Designing a nanobody against NusG

The target is the bacterial transcription termination/antitermination protein NusG: MAKNWYAITTYSGYETQVKAALEERIKSEKMEDFFGQILIPREKEDESEKGKKKGSRKSFFPGYLFIEMELTEKTWHLVRHTPRVTNFVGGQNPTPVPEKQISSILNQMEEGGFKPKPKVVFEEGDCVRVIEGPFANFTGTVEEVKAERQKLKVLVSIFGRATPVELDYNQVEKTG

The starting nanobody, numbered sequentially along its chain, is: EVQLVESGGGLVQAGGSLRLSCVASGITSSFEFLAWYRQPPGNERDWVATIYGDSPTYADSVKGRFTVSRDNAKNTLYLQMNSLEPEDTATYYCWDGFEDIWGQGTLVTVSS

All structures and binding effects here are computed estimates that await experimental confirmation.

1. The first mutant combines Thr57Val in the binder's CDR2 loop with Phe98Tyr and Asp100Glu in CDR3. The starting design, our first incumbent, has no reliable placement on NusG, so the old contacts are unknown. Here is the predicted result: this mutant binds about the same. It cannot be placed either, and the incumbent stays.

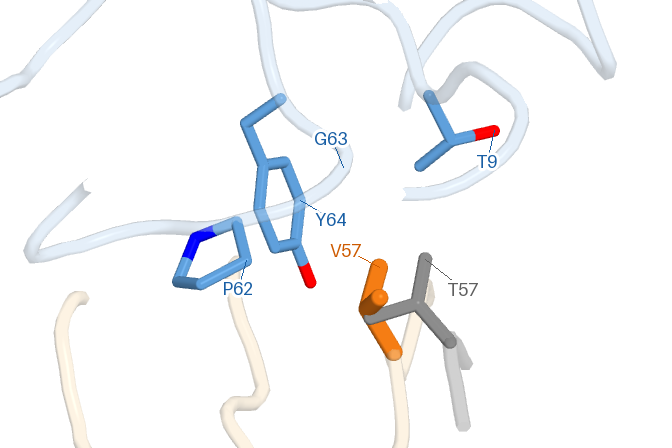
Thr57Val with NusG Thr9, Pro62, Gly63 and Tyr64, showing the old side chain in gray, the new in orange and target residues in blue. Each close-up shows one of several predicted models, with close polar atoms joined by dashes; the text goes by what most predictions agree on, which may be fewer bonds.

2. Phe33Tyr in CDR1 and Phe98Thr in CDR3 replace two aromatic rings whose contacts are unknown. Due to these mutations, the predicted interaction is undermined. The placement remains uncertain and offers no explanation, and the pair is dropped.

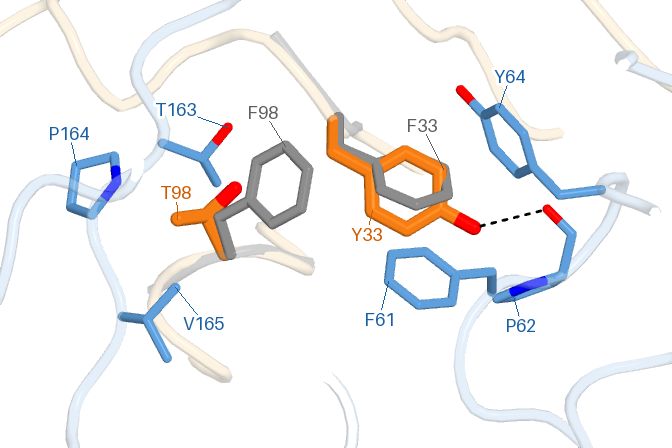
Phe33Tyr and Phe98Thr with NusG Phe61, Tyr64 and Pro164, the old binder laid onto the new pose.

3. Gly53Leu, Pro56Ser and Thr57Asn all alter CDR2, again with no known prior contacts. With them, the binder likely ranks above the incumbent, and all three are kept. A defined interface appears: Leu53 rests against NusG Val89, Ser56 grazes the target's Tyr64, and Asn57 hydrogen-bonds to the target backbone at Pro62. Hydrophobic contact plus a directional bond may anchor the loop, though no single mutation can take the credit.

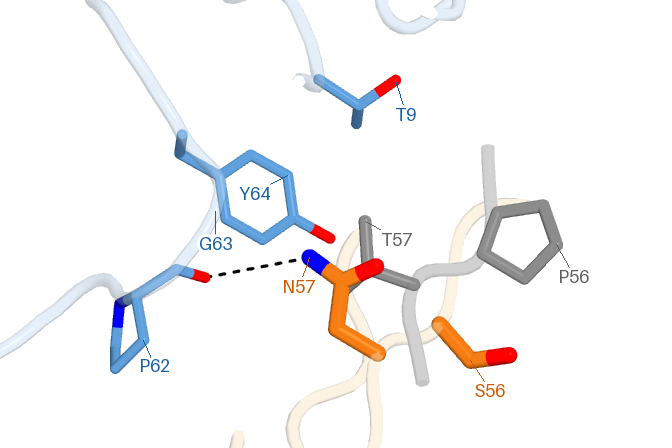
Thr57Asn and Pro56Ser with NusG Thr9, Pro62, Gly63 and Tyr64.

4. Tyr52Val removes a CDR2 ring that lies against NusG Ala7, Tyr64 and Val89. All told, the mutant is predicted to bind about as well, and the incumbent stays. Valine reaches only the target's Tyr64, but the binder shifts and its Trp95 meets NusG Phe114, perhaps offsetting the loss.

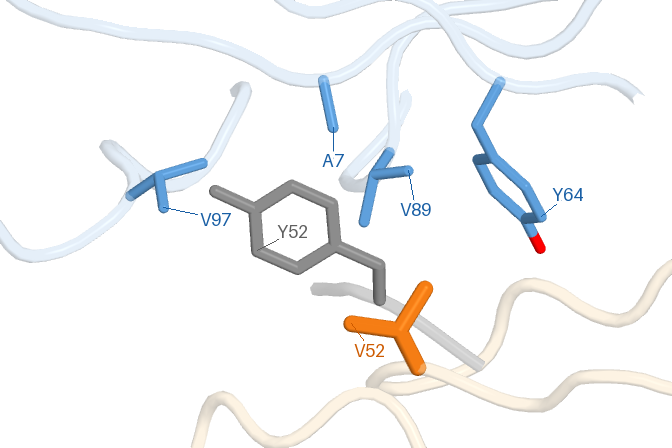
Tyr52Val with NusG Ala7, Tyr64 and Val89.

5. Ser30Pro in CDR1 accompanies Phe98Tyr. Ser30 hydrogen-bonds to NusG Gln101, while Phe98 touches the target's Gln101 and Ile105 and bonds through its backbone to Ser104. Our model suggests that the pair severely hinders recognition, and it is discarded. No dependable placement survives. Proline lacks serine's hydroxyl and tyrosine adds one beside a nonpolar partner, so either could be responsible.

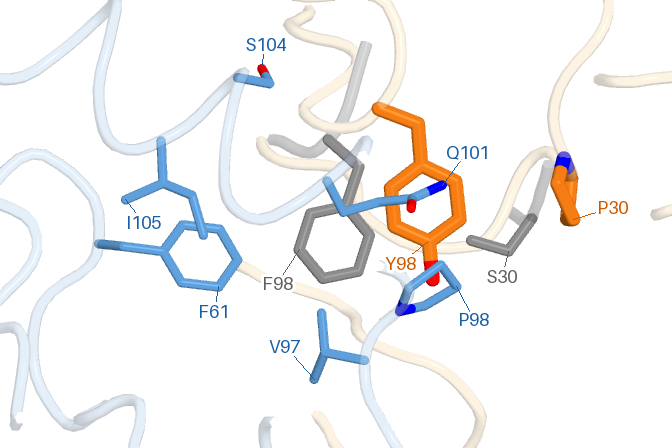
Phe98Tyr and Ser30Pro with NusG Gln101, Ser104 and Ile105.

6. Leu53Gly, Ser56Thr and Gly97Leu alter residues that respectively touch NusG Val89, graze its Tyr64 and form a backbone hydrogen bond to its Gln108. What happens to predicted binding is that it goes down, so the incumbent stays. The placement becomes uncertain. Losing leucine's hydrophobic contact at position 53 is one possible cause, but it is not isolated.

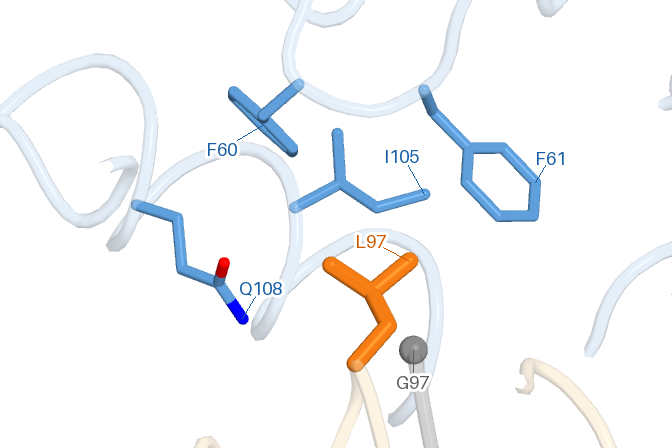
Gly97Leu with NusG Phe60, Phe61, Ile105 and Gln108.

7. Phe33Tyr is paired with Ser55Gly in CDR2. Phe33 sits among NusG Phe61, Tyr64 and Phe66, and Ser55 hydrogen-bonds to that same tyrosine. Here the prediction is that the mutant binds far worse, and it is set aside. It has no trustworthy placement. An added hydroxyl among aromatic rings or the missing serine bond could be to blame.

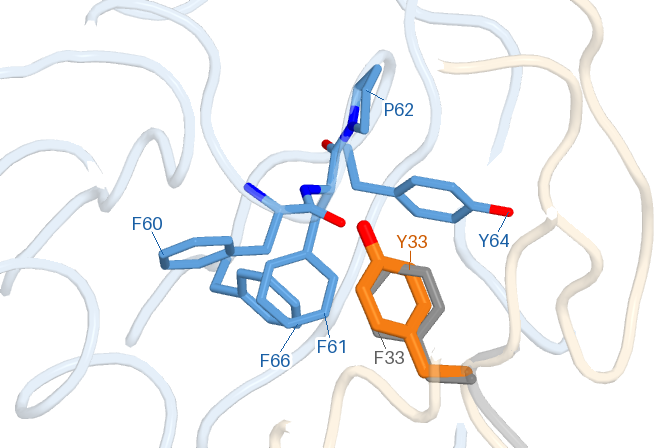
Phe33Tyr with NusG Phe61, Tyr64 and Phe66, the mutant laid onto the incumbent's pose.

8. Ser55Gly alone removes the side chain that bonds to NusG Tyr64. Due to this mutation, the modelled interaction is badly undermined, and serine stays. The binder again loses its defined position, so this change could by itself account for the previous result. Glycine probably both forfeits the bond and loosens the loop.

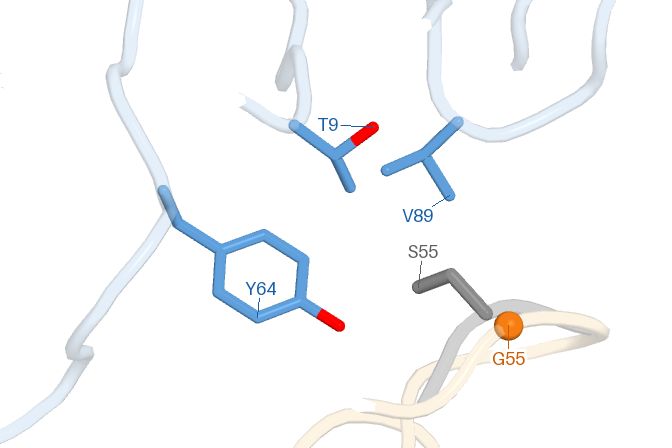
Ser55Gly with NusG Thr9, Tyr64 and Val89, the mutant laid onto the incumbent's pose.

9. Ile51Leu in CDR2 joins Gly97Leu and Phe98Tyr. Ile51 has no consistent target contact, Gly97 bonds to NusG Gln108, and Phe98 meets the target helix at Gln101, Ser104 and Ile105. With these mutations, the binder likely ranks far below the incumbent, which stays. The complex is no longer well defined. Both CDR3 mutations appeared in earlier setbacks, but neither has been tested alone.

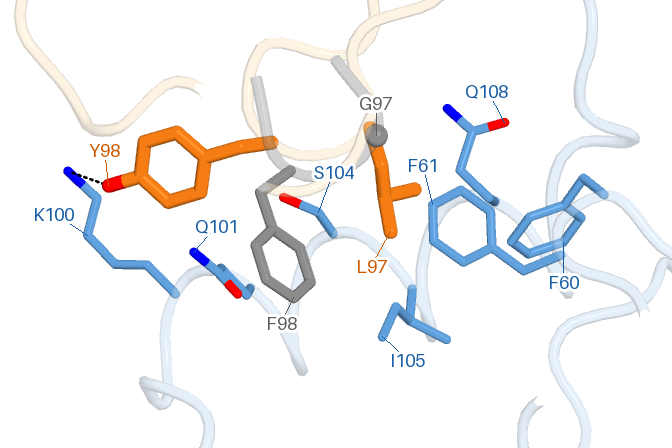
Phe98Tyr and Gly97Leu with NusG Phe61, Gln101, Ile105 and Gln108.

10. Asp100Arg reverses the charge of a CDR3 residue that rests against NusG Gln108. All told, the mutant is predicted to bind much more strongly, and it becomes the incumbent. Arg100 forms a salt bridge with the target's Glu111, lies along its Gln108 and Lys117, and hydrogen-bonds to its backbone at Gly112 and Lys115. A long, positive hydrogen-bond donor appears to suit this acidic side chain and the nearby carbonyls. The binder also shifts: its Trp95 trades NusG Phe60 and Phe61 for Phe114, and its Asn57 gains a bond to the target's Gly63 backbone.

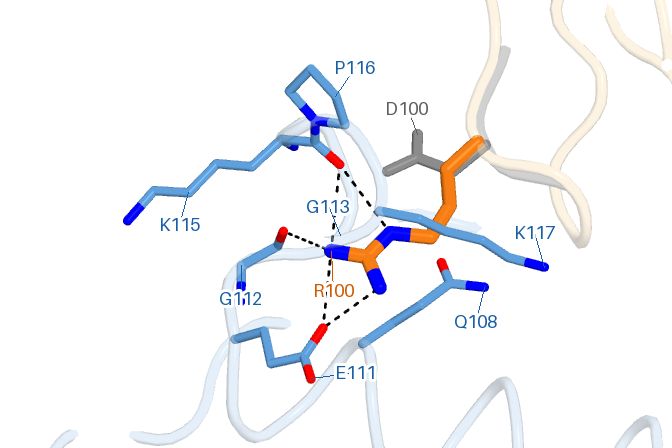
Asp100Arg with NusG Glu111, Gly112, Lys115 and Lys117, the old binder laid onto the new pose.

11. Phe33Tyr now comes with Gly97Phe. Phe33 touches NusG Phe61 and Tyr64, and the Gly97 backbone bonds to the target's Gln108. Our model suggests that the pair hinders recognition, so neither is kept. Yet Tyr33 gains a hydrogen bond to the NusG Phe60 backbone, and Phe97 contacts the target's Phe60, Phe61 and Ile105. These gains do not explain the decline, although two large rings may crowd one patch.

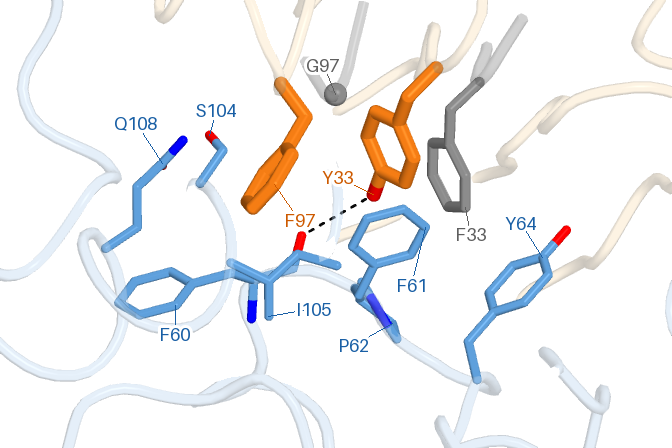
Gly97Phe and Phe33Tyr with NusG Phe60, Phe61, Ile105 and Gln108.

12. Phe98Asn replaces a ring that touches NusG Phe61, Gln101, Ser104 and Ile105, in a residue whose backbone bonds to the target's Lys117. Predicted binding goes up, giving a new incumbent. Asn98 simply hydrogen-bonds to NusG Gln101, which loses its bonds to binder Glu32 and Tyr52, while binder Tyr52 settles against the target's Phe61. A compact amide may suit this partly polar helix face better than a ring.

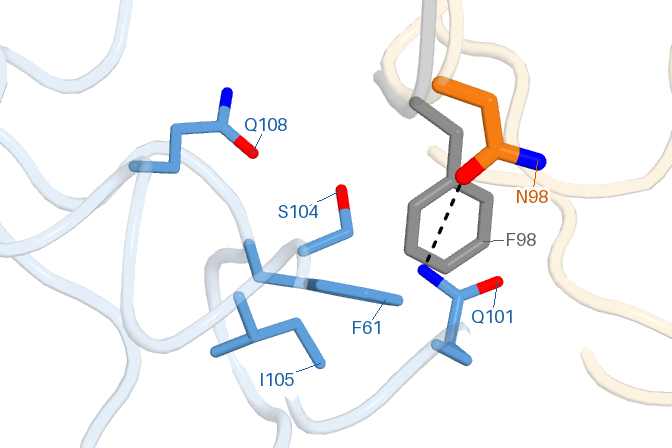
Phe98Asn with NusG Phe61, Gln101, Ser104 and Ile105.

13. Asn57Phe replaces a residue that hydrogen-bonds to the NusG backbone at Thr10 and Gly63 and leans on its Tyr64. The prediction here is much worse binding, so asparagine stays. The mutant cannot be placed with confidence. A phenyl ring cannot supply those bonds and is probably too bulky.

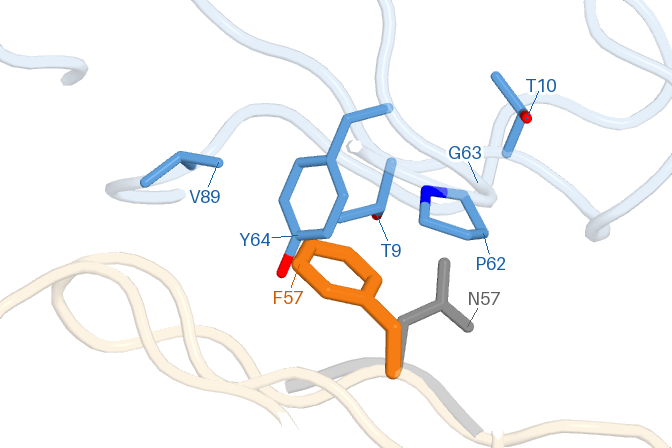
Asn57Phe with NusG Thr10, Gly63 and Tyr64, the mutant laid onto the incumbent's pose.

14. Asn57Lys changes the same link between NusG Thr10 and Gly63. Due to this mutation, the computed interaction is heavily undermined, and the incumbent stays. Lysine keeps the bond to the target's Thr10 but not to Gly63. The binder shifts, and its Arg100 loses contact with NusG Gln108 and Lys115. The site seems to need the short reach of an amide that can both donate and accept.

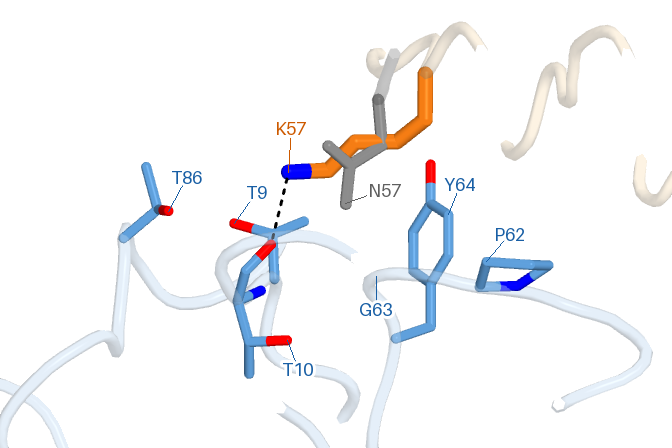
Asn57Lys with NusG Thr9, Thr10, Gly63 and Tyr64.

15. Phe33Pro and Gly97Ile alter a ring resting on NusG Phe61 and a glycine that now only brushes the target's Gln108. With both, the binder likely ranks above the incumbent and replaces it. Pro33 still touches NusG Phe61, while Ile97 contacts the target's Phe60 and Phe61 and bonds through its backbone to Gln108. Shrinking position 33 may make room for a side chain at 97, unlike in mutant 11, but the two effects cannot be separated.

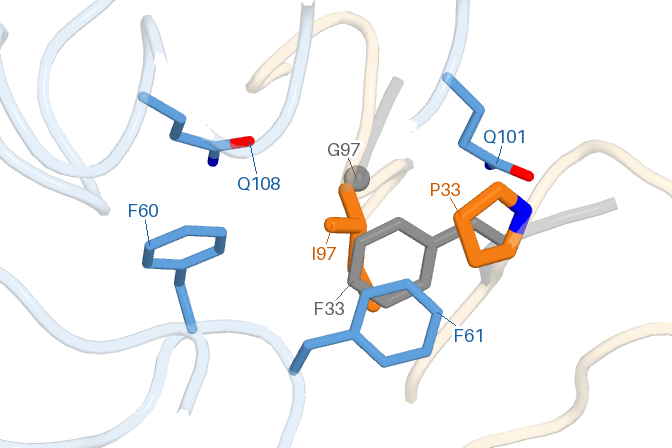
Phe33Pro and Gly97Ile with NusG Phe60, Phe61 and Gln108.

16. Leu53Gln, Ser55Asn and Asn57His rework CDR2. Leu53 touches NusG Val89 and Thr95, Ser55 bonds to the target's Tyr64 through side chain and backbone, and Asn57 links the target's Thr10 and Gly63. All told, the mutant is expected to bind far more weakly and is dropped. Gln53 loses NusG Thr95, Asn55 retains only its backbone bond, and His57 makes neither of asparagine's bonds. Polarity alone apparently cannot substitute for the right geometry.

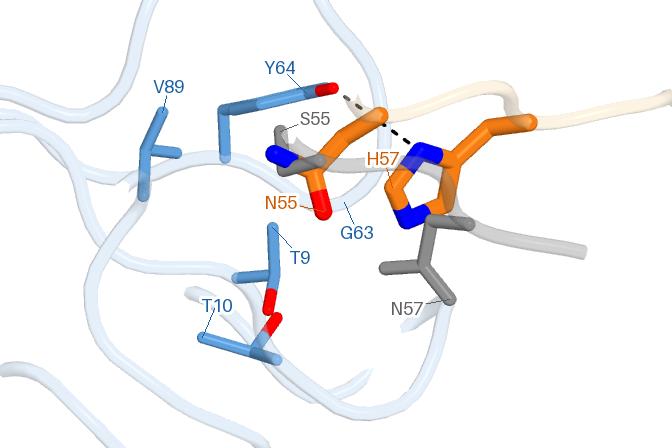
Asn57His and Ser55Asn with NusG Thr9, Thr10, Gly63 and Tyr64.

17. Ile51Val and Ser56His change residues that only skim NusG Tyr64, while Arg100Glu removes the salt-bridge partner of the target's Glu111. Our model suggests that the set greatly hinders recognition, so the incumbent stays. Val51 has no lasting contact, His56 remains marginal, and Glu100 touches only NusG Gln108. The charge reversal is the likeliest cause, since aspartate here also fared much worse than arginine.

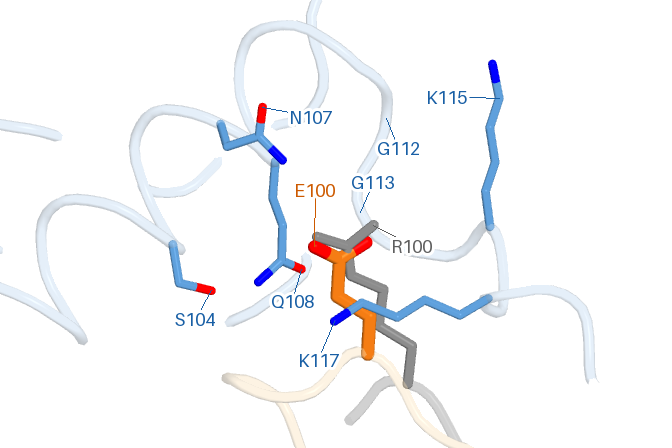
Arg100Glu with NusG Gln108, Gly112, Lys115 and Lys117.

18. Phe31Arg in CDR1 joins Asp54Lys in CDR2 and Ile97Pro. Phe31 lies on NusG Thr95 and Pro98, Asp54 bonds to the target's Gly90 backbone, and Ile97 meets its Phe60 and Phe61. Predicted binding goes down sharply, and the mutant is not kept. Arg31 makes only glancing contact, Lys54 makes no steady one, and Pro97 leaves both target rings. The losses probably add up.

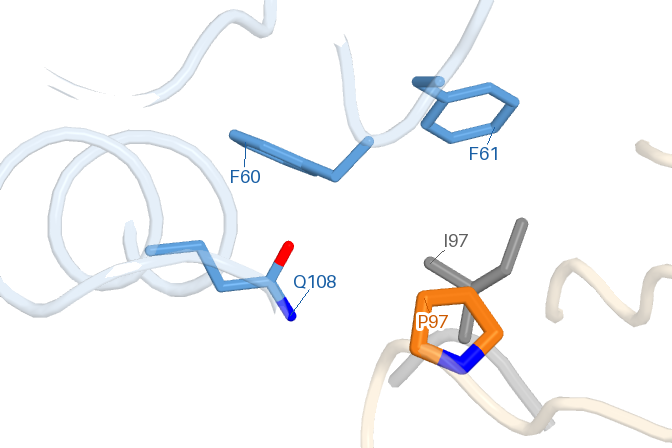
Ile97Pro with NusG Phe60, Phe61 and Gln108.

The best design is mutant 15, carrying Phe33Pro, Gly53Leu, Pro56Ser, Thr57Asn, Gly97Ile, Phe98Asn and Asp100Arg. It has a confidently modelled interface and is predicted to bind far better than the start.

Its sequence is: EVQLVESGGGLVQAGGSLRLSCVASGITSSFEPLAWYRQPPGNERDWVATIYLDSSNYADSVKGRFTVSRDNAKNTLYLQMNSLEPEDTATYYCWDINERIWGQGTLVTVSS

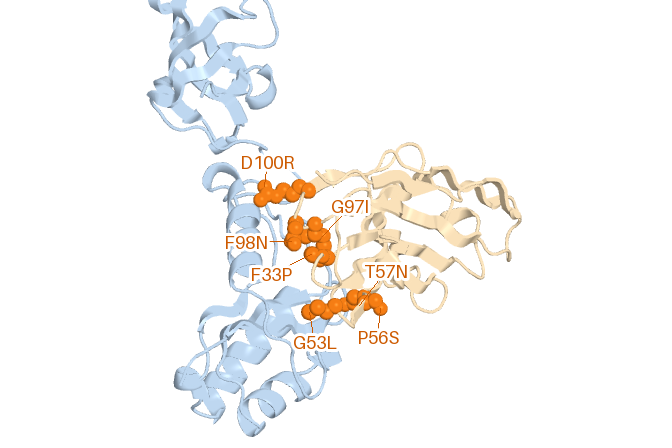
The final complex, with NusG pale blue, the binder pale orange and the side chains that differ from the start as orange spheres.

What does NusG want from a binder? Single mutations give the firmest guidance. The predictions favor arginine at binder position 100, facing the target's Glu111, and small polar residues elsewhere: binder Ser55 for NusG Tyr64, Asn57 for the target backbone at Thr10 and Gly63, and Asn98 for the target's Gln101.

Combined mutations suggest keeping binder Pro33 and Ile97 against NusG Phe60 and Phe61, Leu53 against its Val89, and Phe31 against its Pro98. In the model, the binder's Tyr37, Trp95 and Trp102 also gather around NusG Phe114, and its Glu44 and Glu99 pair with the target's Lys58 and Lys117, though none of these binder residues is varied.

The predictions disfavor an acid at binder position 100, glycine at 55, bulky or long side chains at 57, and large rings at 33 and 97 together.